The target is a bacterial DUF3806 domain-containing protein.

Target sequence: MKTQVRFRSKKFPPYESEEEQLNPGIWGKRLAEYLATRLAEKGIETGEINAEDWGWFLPIKTTGPAIALCCGHQDGEDDEFLCFSEPSTPVVRKLFNKVDLTPQLSRLLGAIEQILASDPDVREVVWEEPR

Starting nanobody, numbered sequentially along the chain: QVQLQESGGGLVQAGGSLRLSCAASGYTSTILKNGWYRQAPGKEREFVAAIYVFRGTNYADSVKGRFTISRDNAKNTVYLQMNSLKPEDTAVYYCAAKVFSGNKDDYWGQGTQVTVSS

The predicted pose of the binder on its target:
């Protein structure tokens, strides 16, 4: 399952002091906010956007196992971004069982594809297998 | 569930170089951060370098300009290139990986000894 997406956009510059909050060359708060807003419009609720030393973490509200998005500027040009799901594969082990998250991840990732494809300021959208 | 294995340690003269490797296996989640830490006898473990999923890097001041962290995603391996080594760099070097948000580094290797002789 392709759970990682790279794309280009000039809509998501860093906030002032954002790199000081995380690390030099790491930002993506505007992207996380954009996705949270657009996902909510599609009936997918999110939790609080969290800063991490590696990027931005956007929890997805679910009644089942935890799902989230990891968002950030991809090193290189300032308009390069990467977003991927946590978990990055649809079948996960929880205690004594395998849990298949294919329906939940397909809904989330499908919504993200629609959001990115419908935005004329988003270019070069490429979906990939997990790293 | 992630297994980390360091290699490349050894004995080297001051001014020399070593390259450490950290191979990762047995994981199902994207690694958010890889780090190198070191611990000298009688001292606390200290941060050396990190590489992040979005490719930023960070270095301890004591190693900037001498050490370089890199990652080969195809081999699932992180490297620490250590140049201009000093006796003060003598330590056990540990690699670590973070796979879960909001938690400390989740997985650690067993360490590899680096000894820099004068």
């Amino acid at each position: 399952m392709k759970t990682q997406v790279r794309f280009r956009s000039k809509k998501f510059p860093p906030y002032e002091s954002e790199e000081e909050q995380l690390n030099p060359g790491i930002w993506g708060k505007r992207l996380a906010e954009y996705l949270a807003t657009r996902l909510a419009e599609k009936g997918i609720e999110t939790g609080e956007i969290n800063a991490e030393d590696w990027g931005w973490f956007l929890p997805i509200k679910t009644t089942g196992p935890a799902i989230a998005l990891c968002c950030g500027h991809q090193d290189g040009e300032d308009d390069e971004f990467l977003c991927f799901s946590e978990p990055s594969t649809p079948v996960v082990r929880k205690l004594f069982n395998k849990v298949d998250l294919t329906p939940q991840l397909s809904r989330l990732l499908g919504a993200i594809e629609q959001i990115l494809a419908s935005d004329p300021d988003v270019r070069e959208v490429v979906w990939e297998e997990p790293r | 569930q992630v297994q980390l294995q360091e290699s490349g340690g050894g004995l080297v003269q001051a001014g020399g170089s070593l390259r450490l490797s950290c191979a990762a296996s047995g994981y199902t989640s994207t690694i958010l951060k890889n780090g190198w830490y070191r611990q000298a006898p009688g001292k606390e473990r200290e941060f050396v370098a990190a590489i992040y999923v979005f490719r930023g890097t960070n270095y301890a001041d004591s190693v900037k300009g001498r050490f370089t962290i890199s990652r080969d995603n195809a081999k699932n391996t992180v490297y620490l290139q250590m140049n201009s080594l000093k006796p003060e760099d003598t330590a056990v070097y540990y690699c670590a990986a973070k796979v879960f948000s909001g938690n400390k580094d989740d997985y650690w290797g067993q360490g590899t000894q680096v000894t820099v002789s004068s």

All structures and effects on binding described here are computed by a structure prediction model, not measured in the laboratory.

The first variant makes the swaps V53I and K104R in the starting nanobody, and predicted affinity decreases. Binder Val53, in CDR2, rests against target Trp54 and Phe84, whereas Lys104 in CDR3 has no stable contact. The model cannot place the variant with confidence. The larger isoleucine may crowd the aromatic rings, although the swaps are not tested separately. The starting nanobody remains the working design.

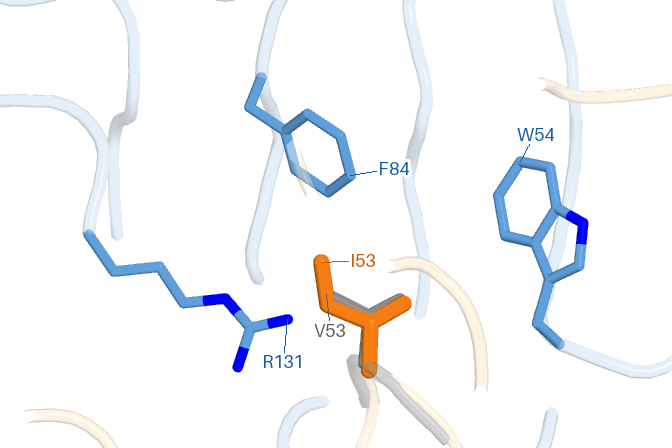
V53I near target Trp54, Phe84 and Arg131, with the old side chain in gray, the new one in orange and target residues in blue. Only one of the repeated predictions is pictured each time, with dashes for its possible hydrogen bonds; a bond that most other predictions lack is treated as absent in the text.

With S29L and G102A, the nanobody is predicted to bind far worse. Binder Ser29 in CDR1 only grazes target Glu86 and Ser88, while the backbone of Gly102 in CDR3 hydrogen-bonds to target Glu52. No reliable complex emerges, and the pair is dropped. Glycine allows backbone shapes that alanine disfavors, so its loss may disturb that bond.

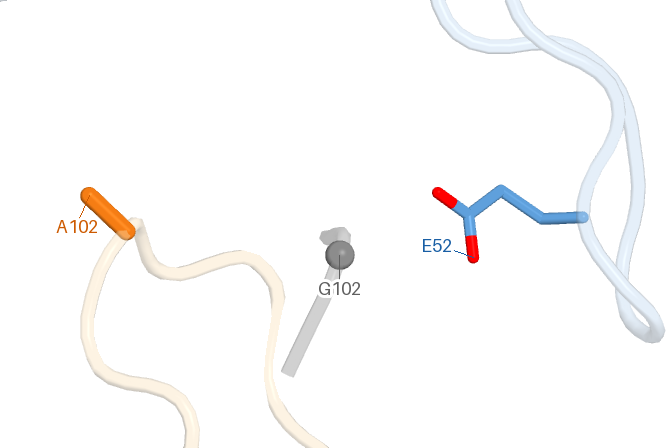
G102A beside target Glu52, with the variant superimposed on the working design's pose.

Combining S29F, T30I, V53I and G102D gives much lower predicted affinity. Binder Thr30 lies against target Phe84 and makes a backbone hydrogen bond to target Ser88. The variant's placement is uncertain, but isoleucines at both 30 and 53 could overfill the space around Phe84, and an aspartate at 102 could repel target Glu52. None of the swaps is kept.

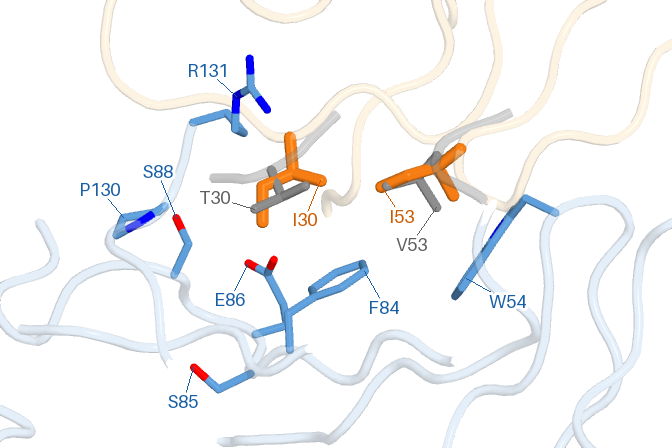
T30I and V53I among target residues including Trp54, Phe84, Glu86 and Ser88.

The pair T30S and R55N is predicted to impair binding. Binder Ser30 still touches target Phe84 and hydrogen-bonds to Glu86 and Ser88. Binder Asn55 keeps the arginine's contact with target Asp75, and both it and binder Phe54 gain backbone hydrogen bonds to target Gln74. However, binder Leu32, Tyr52 and Phe54 lose their packing against target Phe84, Asn23 and Trp54, respectively. The added polar contacts apparently do not make up for this, and the working design is unchanged.

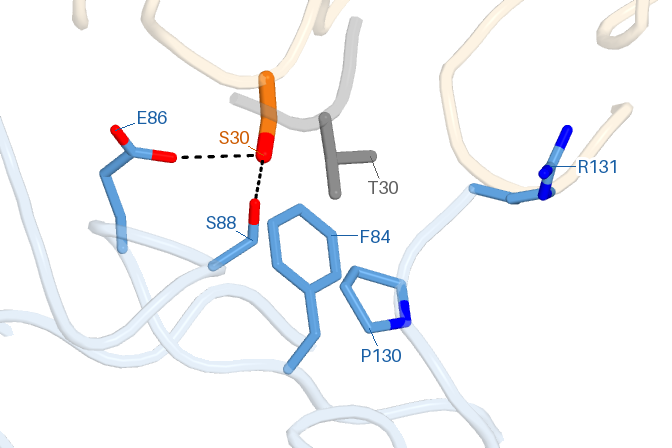
T30S with target Phe84, Glu86 and Ser88.

A variant carrying Y52F, V53I, F100W and G102Y is less likely to bind, by the model. Binder Tyr52 in CDR2 hydrogen-bonds to target Asn23 and nestles among Asn23, Ile26, Asp53 and Trp54. Phenylalanine retains the ring but lacks the hydroxyl. In CDR3, bulk is added at Phe100, which only brushes target Glu86, and at Gly102. Without a dependable structure the cause cannot be assigned, and the variant is set aside.

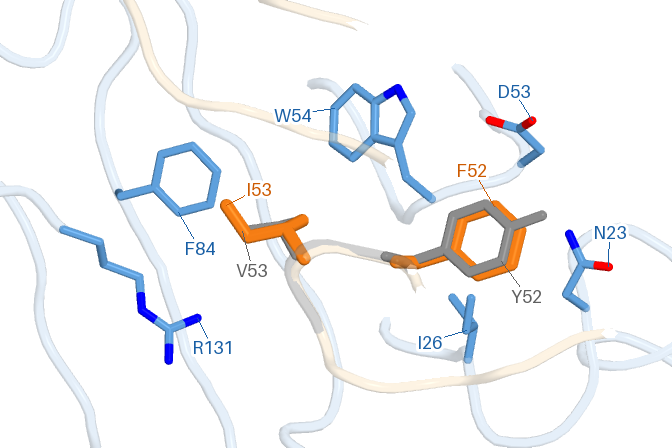
Y52F and V53I near target Asn23, Ile26, Asp53, Trp54 and Phe84.

When Y52L and N58S are made together, predicted affinity is lower. Both original CDR2 residues hydrogen-bond to target Asn23. A leucine side chain cannot do so, and serine may be too short to reach. The model finds no convincing arrangement, so a weakened hold on this target loop is only an inference. Neither swap is retained.

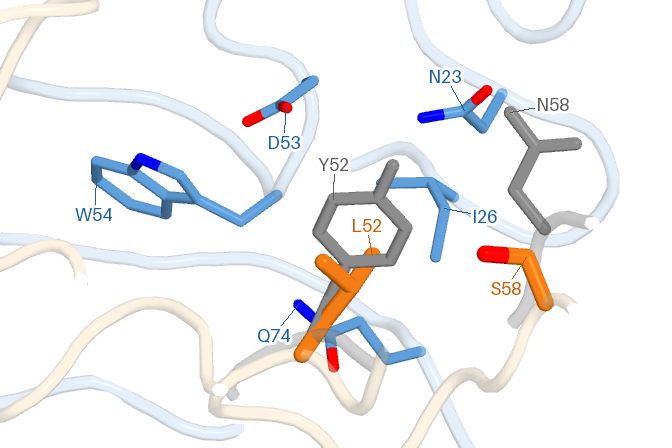
Y52L and N58S with target Asn23, Ile26, Asp53 and Trp54.

The CDR3 swaps V99L and S101A are predicted to improve binding greatly. Binder Ser101 hydrogen-bonds to target Glu52 and touches Phe57. Alanine gives up that bond, sits against both Trp54 and Phe57 of the target, and makes a backbone hydrogen bond to Glu86. Elsewhere, binder Ser29 gains a hydrogen bond to the backbone of target Ser88, and binder Lys33 packs against target Asp53. Binder Leu99, like the valine, hardly reaches target Glu86. The contacts suggest that a small nonpolar group at 101 suits this aromatic surface, although neither swap is isolated. This variant becomes the working design.

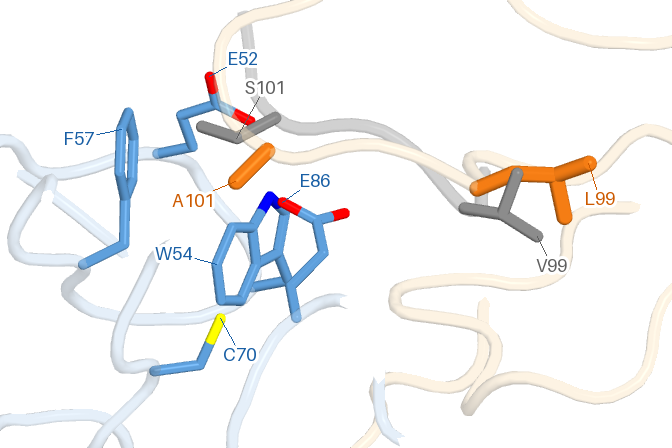
S101A and V99L with target Glu52, Trp54, Phe57, Cys70 and Glu86.

On adding L32R and A101P, predicted affinity decreases sharply. Binder Leu32 in CDR1 lies on target Trp54 and Phe84, where arginine would bring a charge into a hydrophobic contact. Proline at 101 restricts the loop and has no amide hydrogen, which could break the backbone bond to target Glu86. The variant has no well-defined binding mode and is discarded.

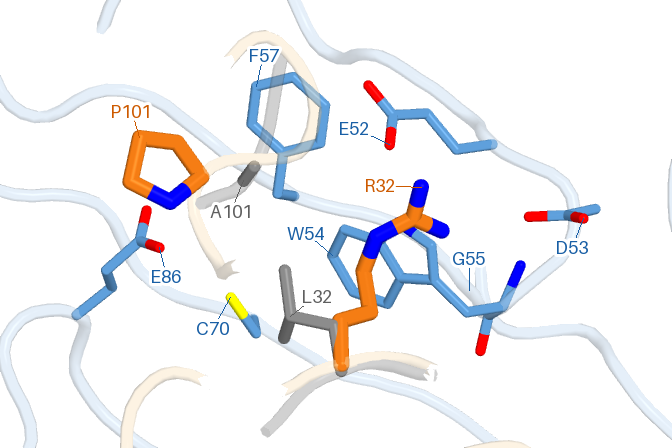
A101P and L32R near target Asp53, Trp54, Phe57 and Glu86, with the variant superimposed on the working design's pose.

With S29Q, R55G, G56S and K104R, predicted affinity is higher. Binder Gln29 keeps the hydrogen bond to the backbone of target Ser88, and its longer side chain adds bonds to Ser88 and Thr89 and leans on Pro87. In CDR2, Gly55 largely gives up the contact with target Asp75, while Ser56, unlike the glycine it replaces, hydrogen-bonds to the backbone of target Pro24 and touches Ile26. Binder position 104 still has no lasting contact.

Elsewhere, binder Phe54 gains a backbone hydrogen bond to target Gln74, while binder Tyr52, Asn73 and Ala101 lose packing against target Asn23, Arg131 and Trp54, respectively. The new bonds to the target's loops plausibly outweigh these losses, though no single swap can be credited. All four pass into the working design.

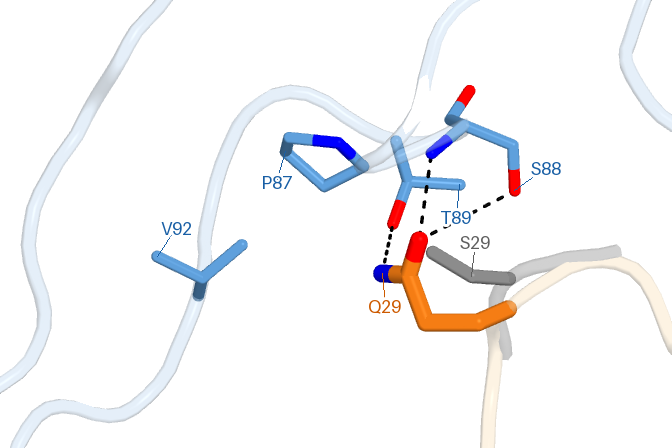
S29Q beside target Pro87, Ser88, Thr89 and Val92.

The swaps F54T, F100V, A101K and G102R make the nanobody far less likely to bind, by the model. Binder Phe54 in CDR2 fits against target Trp54, Gly55, Cys71, Gly72, Leu82 and Phe84, with backbone hydrogen bonds to Gln74 and Asp75. Threonine is probably too small and polar to cover this patch, and CDR3 must also accommodate long charged side chains in place of small ones. No trustworthy complex is obtained, and the working design stands.

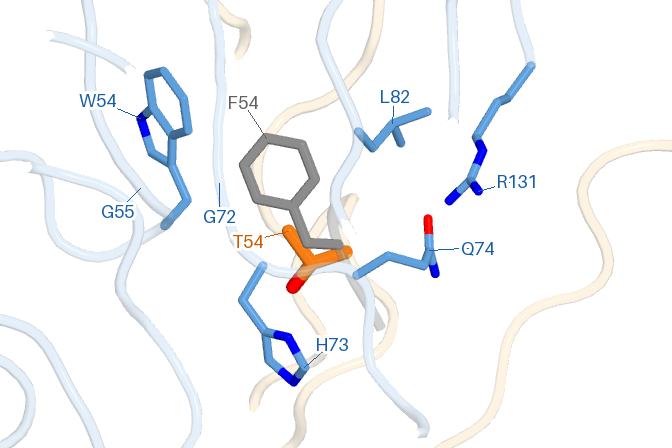
F54T with target Trp54, Gly55, Gly72, Gln74 and Leu82, the variant being overlaid on the working design's pose.

Together, T30S, V53Y, N58H and L99R are predicted to impair binding severely. In the working design, binder Val53 contacts target Trp54 and Phe84 and makes a backbone hydrogen bond to Arg131. Tyrosine may be too large there, and histidine at 58 may not reproduce the bond to target Asn23. The model does not settle on a placement that could distinguish these explanations, and the swaps are dropped.

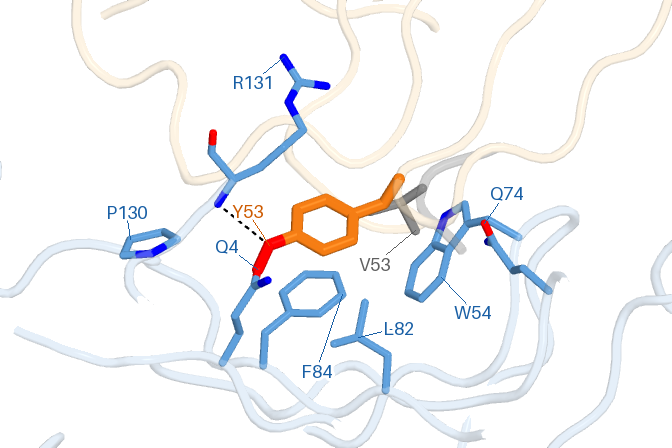
V53Y among target residues including Trp54, Leu82, Phe84 and Arg131.

For the variant with T28I, K33S, Y52F and L99M, predicted affinity is far lower. Binder Thr28 and Leu99 have only marginal contacts, but Lys33 in CDR1 forms a salt bridge with target Asp53 that serine cannot make. Losing this charge along with the hydroxyl of binder Tyr52 is a plausible cause, though the new complex is too uncertain to show it. The variant is not kept.

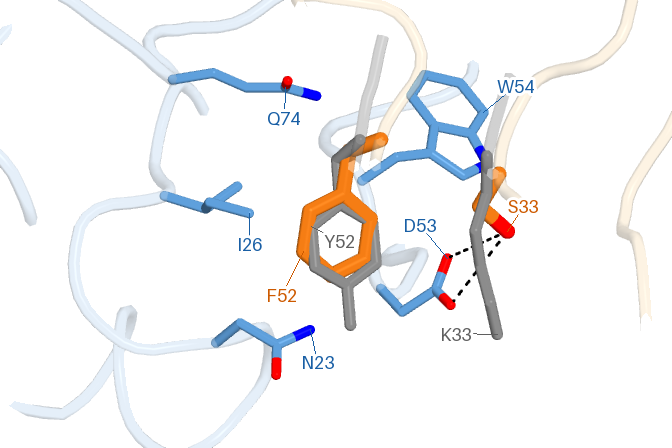
Y52F and K33S near target Asn23, Ile26, Asp53 and Trp54.

A nanobody bearing L32I, K33Y, Y52F and K98L is predicted to bind much worse. Binder Lys98, which pairs with target Asp53 in the starting complex, lies against target Trp54 in the working design. Replacing both lysines removes positive charge near an acidic stretch of the target, while isoleucine at 32 reshapes a side chain that meets target Trp54 and Phe84. Any of the swaps may contribute, since the variant cannot be positioned reliably, and none is adopted.

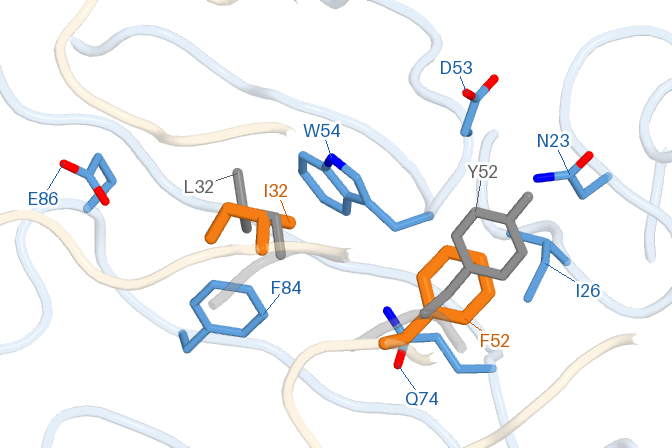
Y52F and L32I with target Asn23, Asp53, Trp54 and Phe84.

With V53I and S56T, predicted affinity decreases steeply. Each swap adds just one carbon to CDR2, at Val53 against target Trp54 and Phe84 and at Ser56 against target Pro24 and Ile26, yet the model no longer yields a credible complex. Every variant containing V53I has fared worse, which suggests little spare room there, although that swap is never made alone. Valine and serine stay.

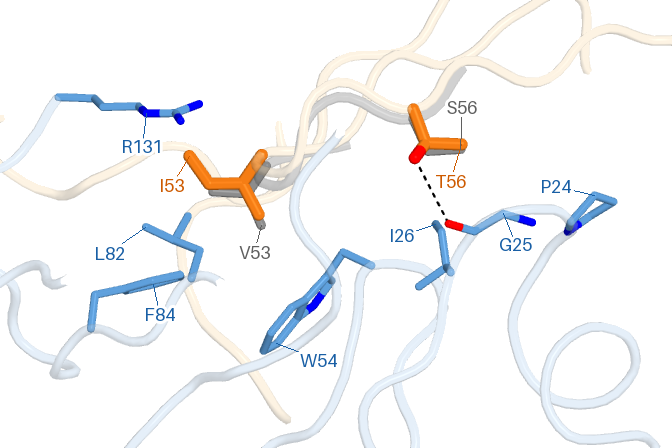
S56T and V53I near target Pro24, Ile26, Trp54 and Phe84.

The combination Q29G, V53I, S56R and A101S is much less likely to bind, by the model. Glycine at 29 removes the side chain that engages target Pro87, Ser88 and Thr89, arginine at 56 may be too bulky beside target Pro24, and serine at 101 returns a polar group next to target Phe57. These readings rest on the old contacts because the variant's own are unresolved. The working design is retained.

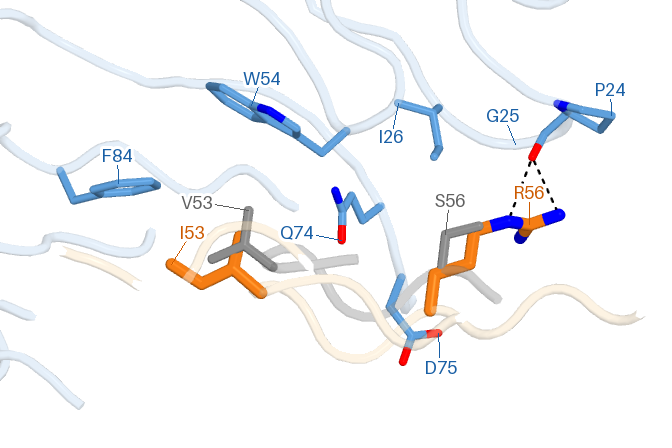
S56R and V53I with target Pro24, Gly25, Ile26, Trp54 and Phe84.

Introducing T28Y and A101R gives much lower predicted affinity. Binder Arg101 forms a salt bridge with target Glu86, replacing alanine's backbone bond to that residue and its contact with target Phe57. The nanobody shifts on the target, and binder position 28 now skims target Pro130 and Arg131 instead of Ser88 and Thr89. Binder Gln29 loses its hydrogen bond to target Thr89, binder Phe54 its bond to target Gln74, and binder Lys98 its packing against target Trp54. The salt bridge seems to come at the cost of the wider fit, and the variant is discarded.

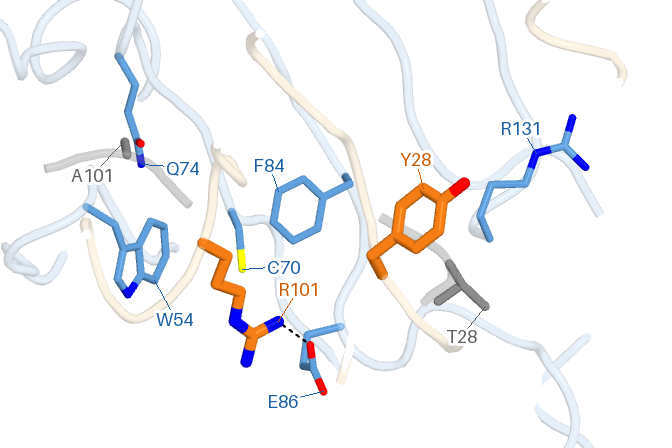
A101R and T28Y near target Trp54, Phe84, Glu86 and Arg131, with the previous binder superimposed on the new pose.

The best design overall carries S29Q, R55G, G56S, V99L, S101A and K104R. It is predicted to bind far better than the starting nanobody, and its interface is modelled with confidence, although framework Arg71 lies close to the like charge of target Arg131.

Final sequence: QVQLQESGGGLVQAGGSLRLSCAASGYTQTILKNGWYRQAPGKEREFVAAIYVFGSTNYADSVKGRFTISRDNAKNTVYLQMNSLKPEDTAVYYCAAKLFAGNRDDYWGQGTQVTVSS

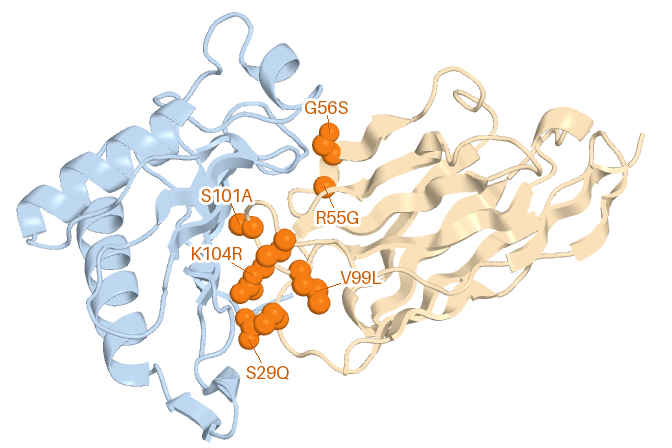
The final complex, with the target in pale blue, the binder in pale orange and the side chains that differ from the start as orange spheres.

The predictions favor a binder that covers the target's aromatic residues with closely fitted nonpolar side chains. Binder Leu32, Val53 and the large ring of Phe54 meet target Trp54 and Phe84, while the small Ala101 meets target Phe57. Around this core they favor a positive Lys33 opposite target Asp53, and Gly102 with its backbone bonded to target Glu52. The target's loops are best served by neutral hydrogen-bonding residues: binder Gln29 and Thr30 at target Ser88, binder Tyr52 and Asn58 at target Asn23, and binder Ser56 at target Pro24.

Because the swaps come in groups, advice on any one position is an inference. With that limit, the predictions argue against enlarging binder positions 53 and 102, shrinking Phe54, putting a charge at 32, placing proline or a long charged residue at 101, and removing the Lys33 charge or the Tyr52 hydroxyl. They also suggest that an extra hydrogen bond or salt bridge should be weighed against the packing it displaces.